The target is a TfoX/Sxy family protein from Actinomycetes. Its binding site spans several strands and nearby loops, where methionines and aromatic side chains lie among lysines and arginines.

Target sequence: MGDDTADRIRAMLPVPWREKAMFGGLSFMVDDKMLLNVRRGGDLLVRVDPERSEKLVAEHGVAVAEMGAGRSMGPSWLTVPAEQFAGDEQLRVWLDEALAFNRQAVAHPRRRR

The starting design was an 85-residue minibinder: MSVREEFEKGLREALAKEGVTVTEEDIDNAWILNNSALSNIHFGDDNISVEDVEEEDLEEFEETSERIISQLVEYFKERQEEEQQ

A model of the two together, with the target as the first chain:
């Protein structure tokens, strides 16, 4: 299940990426930022624009992800069950959402003088 | 100390208080998660000193780190307990 999903993502990603095993799943990294994680159970953990989170939850029936004692990971993190990306069209929707936010989440120039 | 070193120190201290052991790979992954959880910042250079981080960014870093450490401690604790059963 996870391997099949990862293969689908590899075939569909239009940008360079790296993969890293993390927390029992497989993370896809774009520009050194986590794009999404393929969970062992087959669900996706997807990083999205927090401003779009409520709409995505309502529209697709997905949920904000939790980690550790049921604690919310915040609105940028959605758990997407396998049924919500069964078709490639559906998977592309989630990849597009993640990629759009990944491009926005660029380092701010408020570092060291 | 660098931003990464501050995060890792905090995480290791919290894990030790709960009697939870982890690998160095776990620590590396924890940093990646924390850095990815920041909404307005990404530390491409994780060796930047906390003293060099602007106040607003440091506040976000500290708040995020506290949350992520708490979540990770519970995650690793549950994982450890499952392995012991």
């Amino acid at each position: 299940m996870g391997d099949d999903t990862a293969d689908r993502i590899r075939a569909m990603l239009p940008v360079p990426w790296r993969e890293k095993a993390m927390f029992g799943g497989l993370s896809f990294m774009v520009d050194d930022k986590m794009l999404l994680n393929v969970r062992r159970g087959g669900d996706l953990l997807v990083r999205v624009d927090p401003e779009r989170s409520e709409k995505l939850v309502a529209e697709h029936g997905v949920a904000v992800a939790e980690m550790g004692a049921g604690r919310s990971m915040g609105p940028s993190w959605l758990t997407v069950p396998a049924e919500q990306f069964a078709g490639d069209e559906q998977l592309r929707v989630w990849l597009d959402e993640a990629l759009a936010f990944n491009r926005q989440a660029v380092a701010h120039p408020r570092r060291r003088r | 100390m660098s931003v990464r070193e501050e995060f890792e120190k905090g995480l290791r201290e919290a894990l030790a208080k709960e009697g939870v052991t982890v690998t160095e790979e776990d620590i590396d992954n924890a940093w990646i998660l924390n850095n990815s959880a920041l909404s307005n910042i990404h530390f491409g250079d994780d060796n930047i000193s906390v003293e060099d981080v602007e106040e607003e960014d440091l506040e976000e870093f500290e708040e995020t780190s506290e949350r992520i450490i708490s979540q990770l401690v519970e995650y690793f604790k549950e994982r450890q307990e499952e392995e012991q059963q």

All structures and binding outcomes here were computed by a model, and none was measured in an experiment.

In the starting complex, the binder's second helix lay against target K20, M22, F23 and W77, while its third helix met F23 and the stretch from M67 to M73. Each step mutated the reference, meaning the best design so far, and was compared with it.

## Step 1: S36Y

S36Y, in the second helix, was predicted to impair binding severely. The serine had hydrogen-bonded to the backbone of target M34 and rested against W77. With tyrosine, the binder could not be placed reliably, suggesting that this spot had no room for a ring.

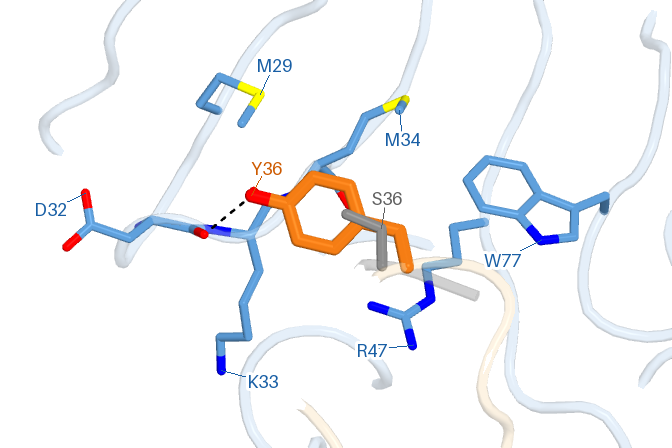
S36Y, with the old side chain gray, the new one orange, and target residues including M34, R47 and W77 blue. The close-ups each come from a single predicted structure, whose polar contacts are dashed; the description keeps to bonds found in a majority of the models.

## Step 2: A37S and S70G

Together, A37S and S70G were predicted to improve binding greatly, giving a new reference. In the second helix, alanine had only grazed target W77, whereas serine's hydroxyl hydrogen-bonded to it. In the third, glycine gave up a hydrogen bond to target R71. Binder I32 and S36 also settled against target M34. The W77 bond is a plausible source of the gain, but neither mutation was tried alone.

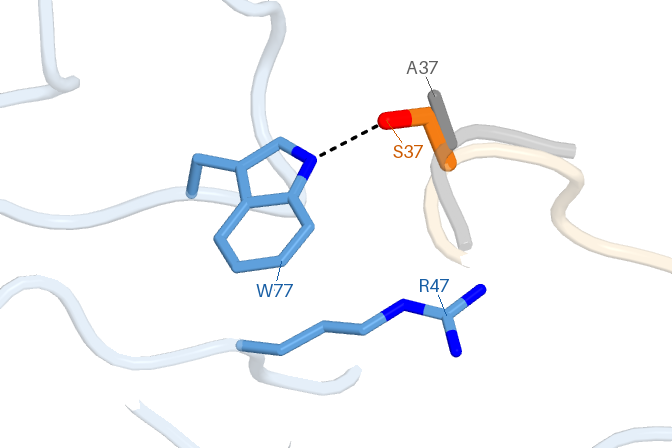
A37S beside target R47 and W77.

## Step 3: E78D

E78D, in the third helix, left predicted binding about the same and was not kept. The shorter aspartate lost a hydrogen bond to the backbone of target A69, while contacts appeared elsewhere with the target's tail. The bond was perhaps dispensable, or its loss offset.

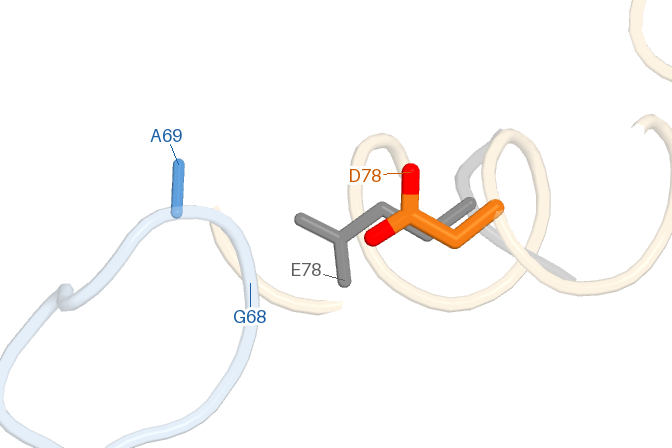
E78D near target G68 and A69.

## Step 4: H42Y and R67Y

Pairing H42Y with R67Y was predicted to impair binding sharply. In the binder's loop, Y42 still touched target K33 but lost histidine's contacts with V106 and A107. In the third helix, Y67 bonded more extensively to the target backbone from R71 to M73. However, the binder shifted, and its I32 and L33 lost methionine contacts, which may have outweighed the new bonds.

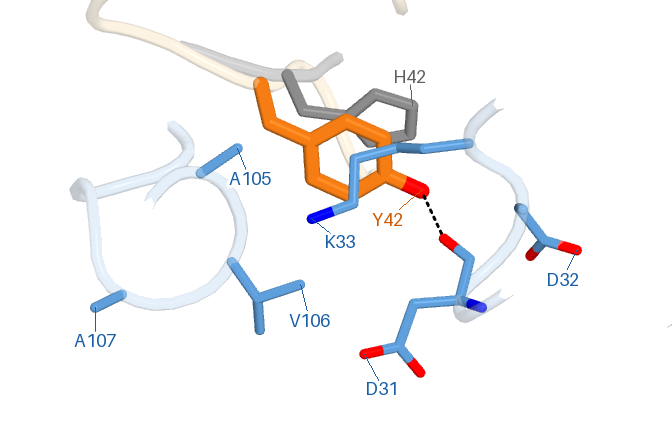
H42Y with target residues including K33, V106 and A107.

## Step 5: L33Y

L33Y, in the second helix, was predicted to impair binding greatly. Leucine had nestled among target F23, M34, M67 and W77. Tyrosine reached M73 but lost M34, and its larger, polar-tipped ring probably fitted this greasy pocket poorly.

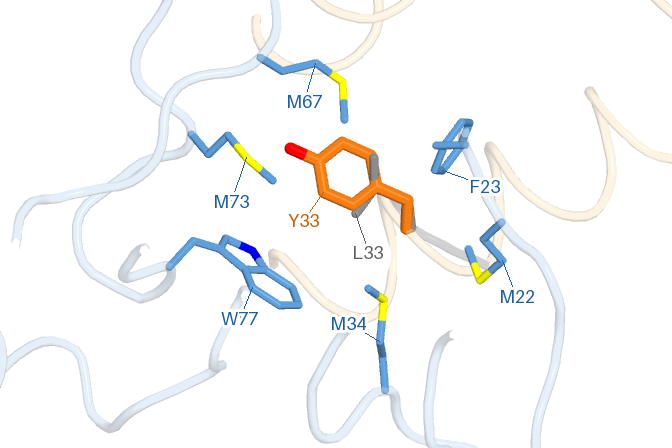
L33Y among target F23, M34, M67, M73 and W77.

## Step 6: E54Y and Y75L

The combination of E54Y and Y75L was predicted to impair binding strongly. Loop position 54 lost touch with target R111. In the third helix, leucine kept the packing against target F23 and M67 but, lacking a hydroxyl, lost the hydrogen bond to F23's backbone. The binder also moved, breaking the bond from its L38 backbone to target R47. Either mutation could have been responsible.

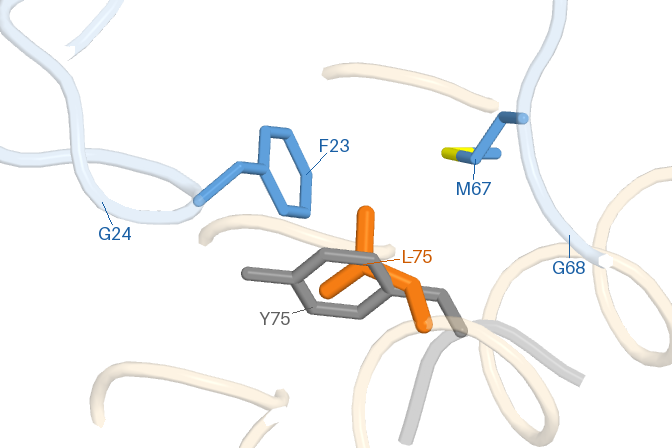
Y75L beside target F23, G24, M67 and G68.

## Step 7: S37Y

S37Y was predicted to impair binding by a wide margin. Tyrosine traded serine's hydrogen bond to target W77 for one to the M73 backbone, and leaned on both residues. Binder I32 and S36 lost their packing against target M34, so the added bulk may have unseated the second helix.

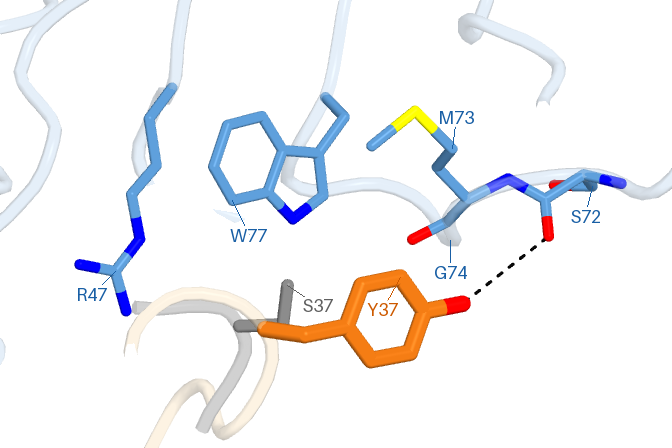
S37Y with target residues including M73 and W77.

## Step 8: S39P

S39P, in the loop after the second helix, was predicted to improve binding and joined the reference. Serine had only brushed target R47 and F101, and proline merely skimmed F101, so the contacts do not explain the gain. Proline restricts the backbone and may have steadied the loop.

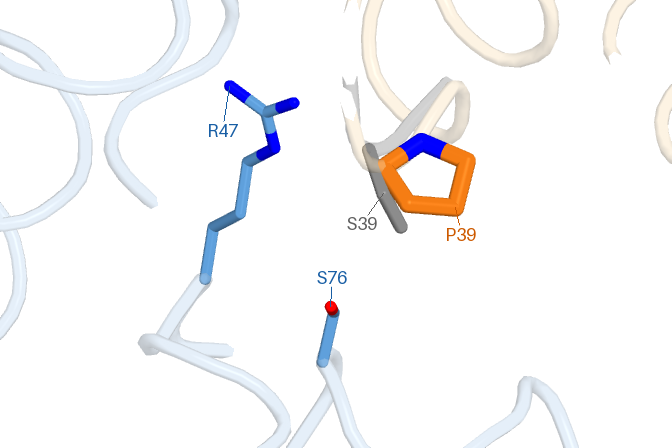
S39P near target R47 and S76.

## Step 9: S36V

S36V was predicted to impair binding drastically, and no dependable arrangement of the complex emerged. Valine is branched and lacks the hydroxyl that had bonded to the backbone of target M34. Taken with S36Y, this suggests that the position needed both small size and a well-placed hydroxyl.

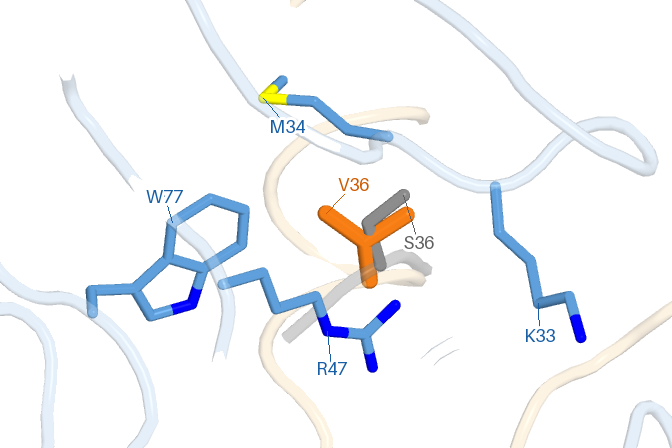
S36V among target K33, M34, R47 and W77.

## Step 10: Y75R

The mutation Y75R was predicted to impair binding heavily. Arginine preserved the hydrogen bond to the target F23 backbone and the contact with M67, but no longer packed against F23. Leucine had earlier kept the packing without the bond, so tyrosine's advantage may lie in supplying both.

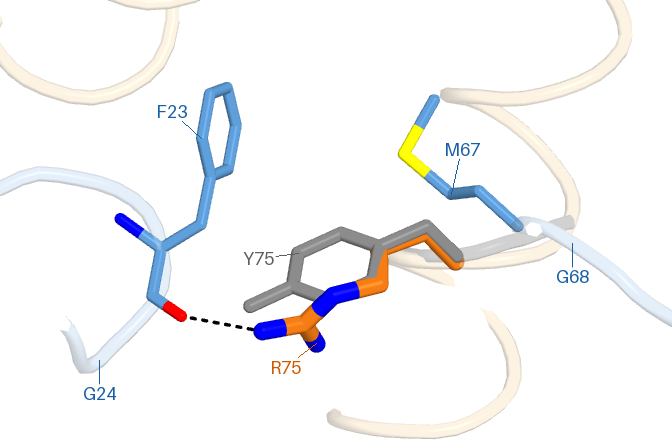
Y75R beside target F23, G24, M67 and G68.

## Step 11: Q71A

Q71A, in the third helix, was predicted to improve binding and was carried forward. Glutamine had hydrogen-bonded to the backbone of target R71 and S72. Alanine instead sat against target M67, while binder R67 exchanged its bond to target M73 for packing against M73 and G74. A small, helix-favoring side chain apparently suited this surface better than a flexible polar one.

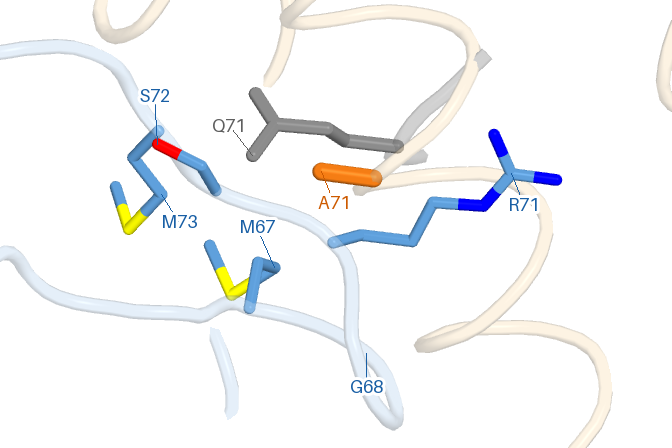
Q71A with target M67, G68, R71, S72 and M73.

## Step 12: L33K and D52S

L33K with D52S was predicted to impair binding severely, leaving the binder's placement uncertain. Binder L33 had occupied the hydrophobic pocket, and loop residue D52 had formed a salt bridge with target R111. Burying a lysine's charge was probably costly, though removing the aspartate may also have mattered.

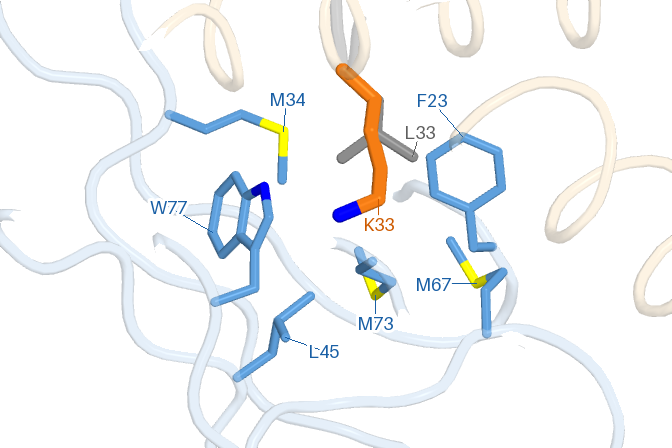
L33K, laid onto the earlier design's pose, among target F23, M34, M67, M73 and W77.

## Step 13: E54S

With E54S, predicted binding was essentially unchanged, and the reference stood. The loop glutamate had lain along target R110, R111 and R112, whereas serine hardly reached R110. These contacts with the target's tail seem to have contributed little.

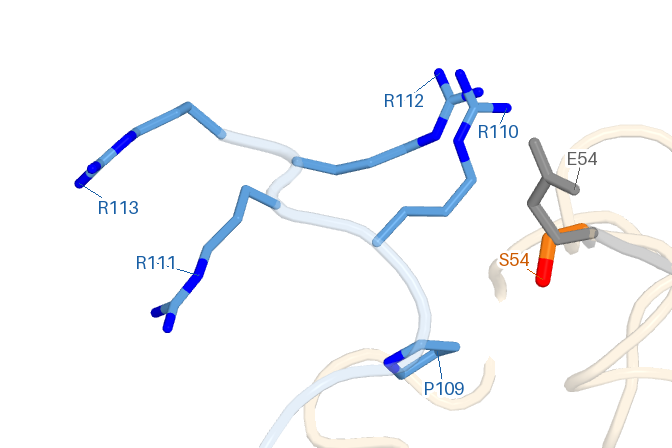
E54S alongside target residues P109 to R113.

## Step 14: F76Y

F76Y, in the third helix, made no appreciable difference to predicted binding and was set aside. Phenylalanine had rested against target F23, while tyrosine made only glancing contact, suggesting a peripheral role for this position.

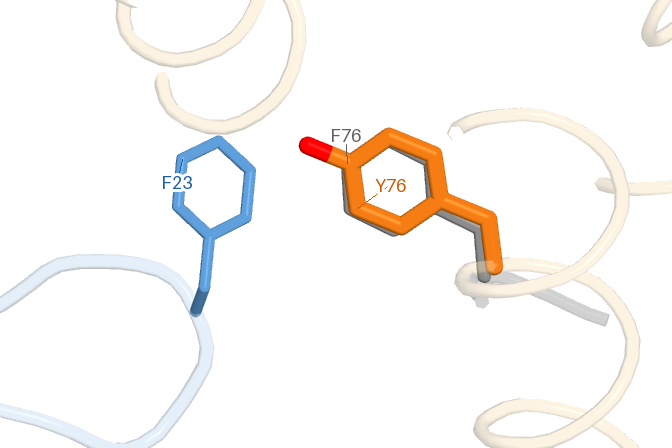
F76Y next to target F23.

## Step 15: E25K

Predicted binding held about level with E25K, which was not retained. Reversing this charge in the second helix removed a salt bridge to target K20 and left a faint contact with A21. Binder D28 also paired with K20, which may have cushioned the loss.

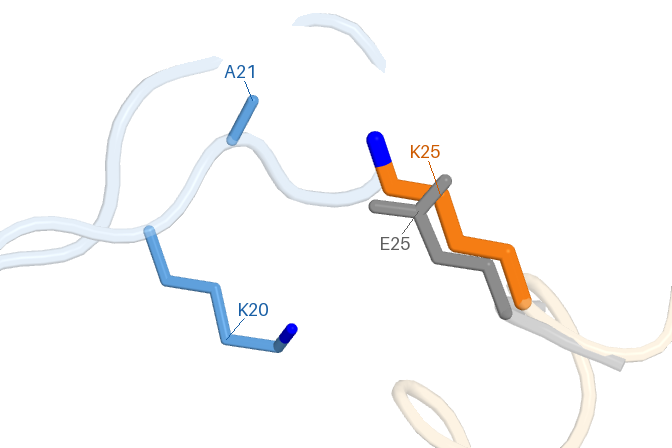
E25K near target K20 and A21.

## Step 16: N29F

N29F, in the second helix, was predicted to impair binding. Phenylalanine kept contact with target M22 and F23 and added A21, but could not replace asparagine's hydrogen bond to K20. Binder Y75 also lost its bond to the target F23 backbone. The extra hydrophobic surface apparently did not repay these losses.

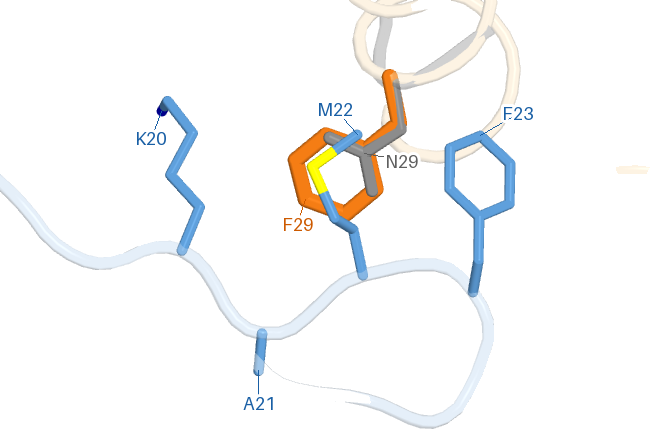
N29F against target K20, A21, M22 and F23.

## Step 17: E25A and N29M

E25A and N29M together were predicted to impair binding greatly. Methionine still lay against target M22 and F23, but K20 lost both its hydrogen bond from binder N29 and its salt bridge from E25. Since E25K had been tolerated, N29M or the combined loss is the likelier cause.

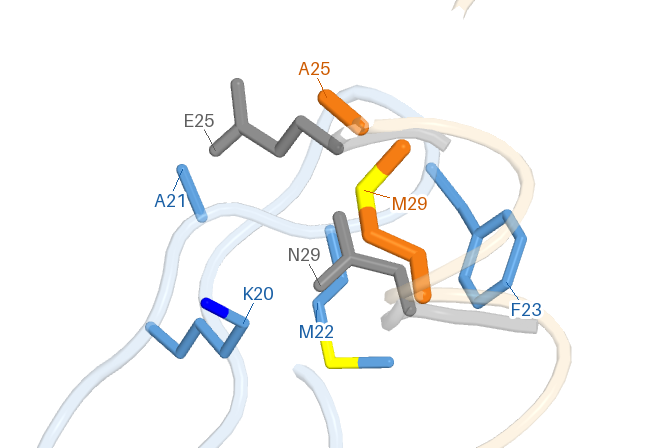
N29M and E25A beside target K20, A21, M22 and F23.

## What this target wants

The best design carried A37S, S39P, S70G and Q71A, which together were predicted to improve binding greatly over the start.

Final sequence: MSVREEFEKGLREALAKEGVTVTEEDIDNAWILNNSSLPNIHFGDDNISVEDVEEEDLEEFEETSERIIGALVEYFKERQEEEQQ

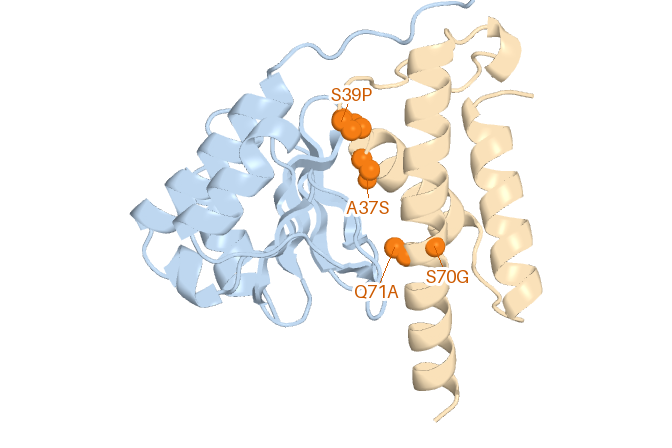
The final complex, with the target pale blue, the binder pale orange and the side chains that differ from the start as orange spheres.

The predictions favor an interface built on a closely fitting second helix. There, aliphatic I32 and L33 cover the target's methionine-rich surface, while compact polar side chains supply hydrogen bonds: N29 to target K20, S36 to the target M34 backbone, and S37 to target W77. Proline suits position 39 in the following loop.

On the third helix, they favor tyrosine at 75, to both pack against and bond to target F23, and a small nonpolar residue at 71, facing target M67. Binder positions 25, 54, 76 and 78 tolerated the single mutations tried.

The changes to avoid are tyrosine at 33, 36 or 37, valine at 36, hydrophobic replacements at 29, loss of the ring at 75, and probably a charge at 33. Larger side chains often reached new target residues, yet predicted binding suffered when they disturbed the existing fit.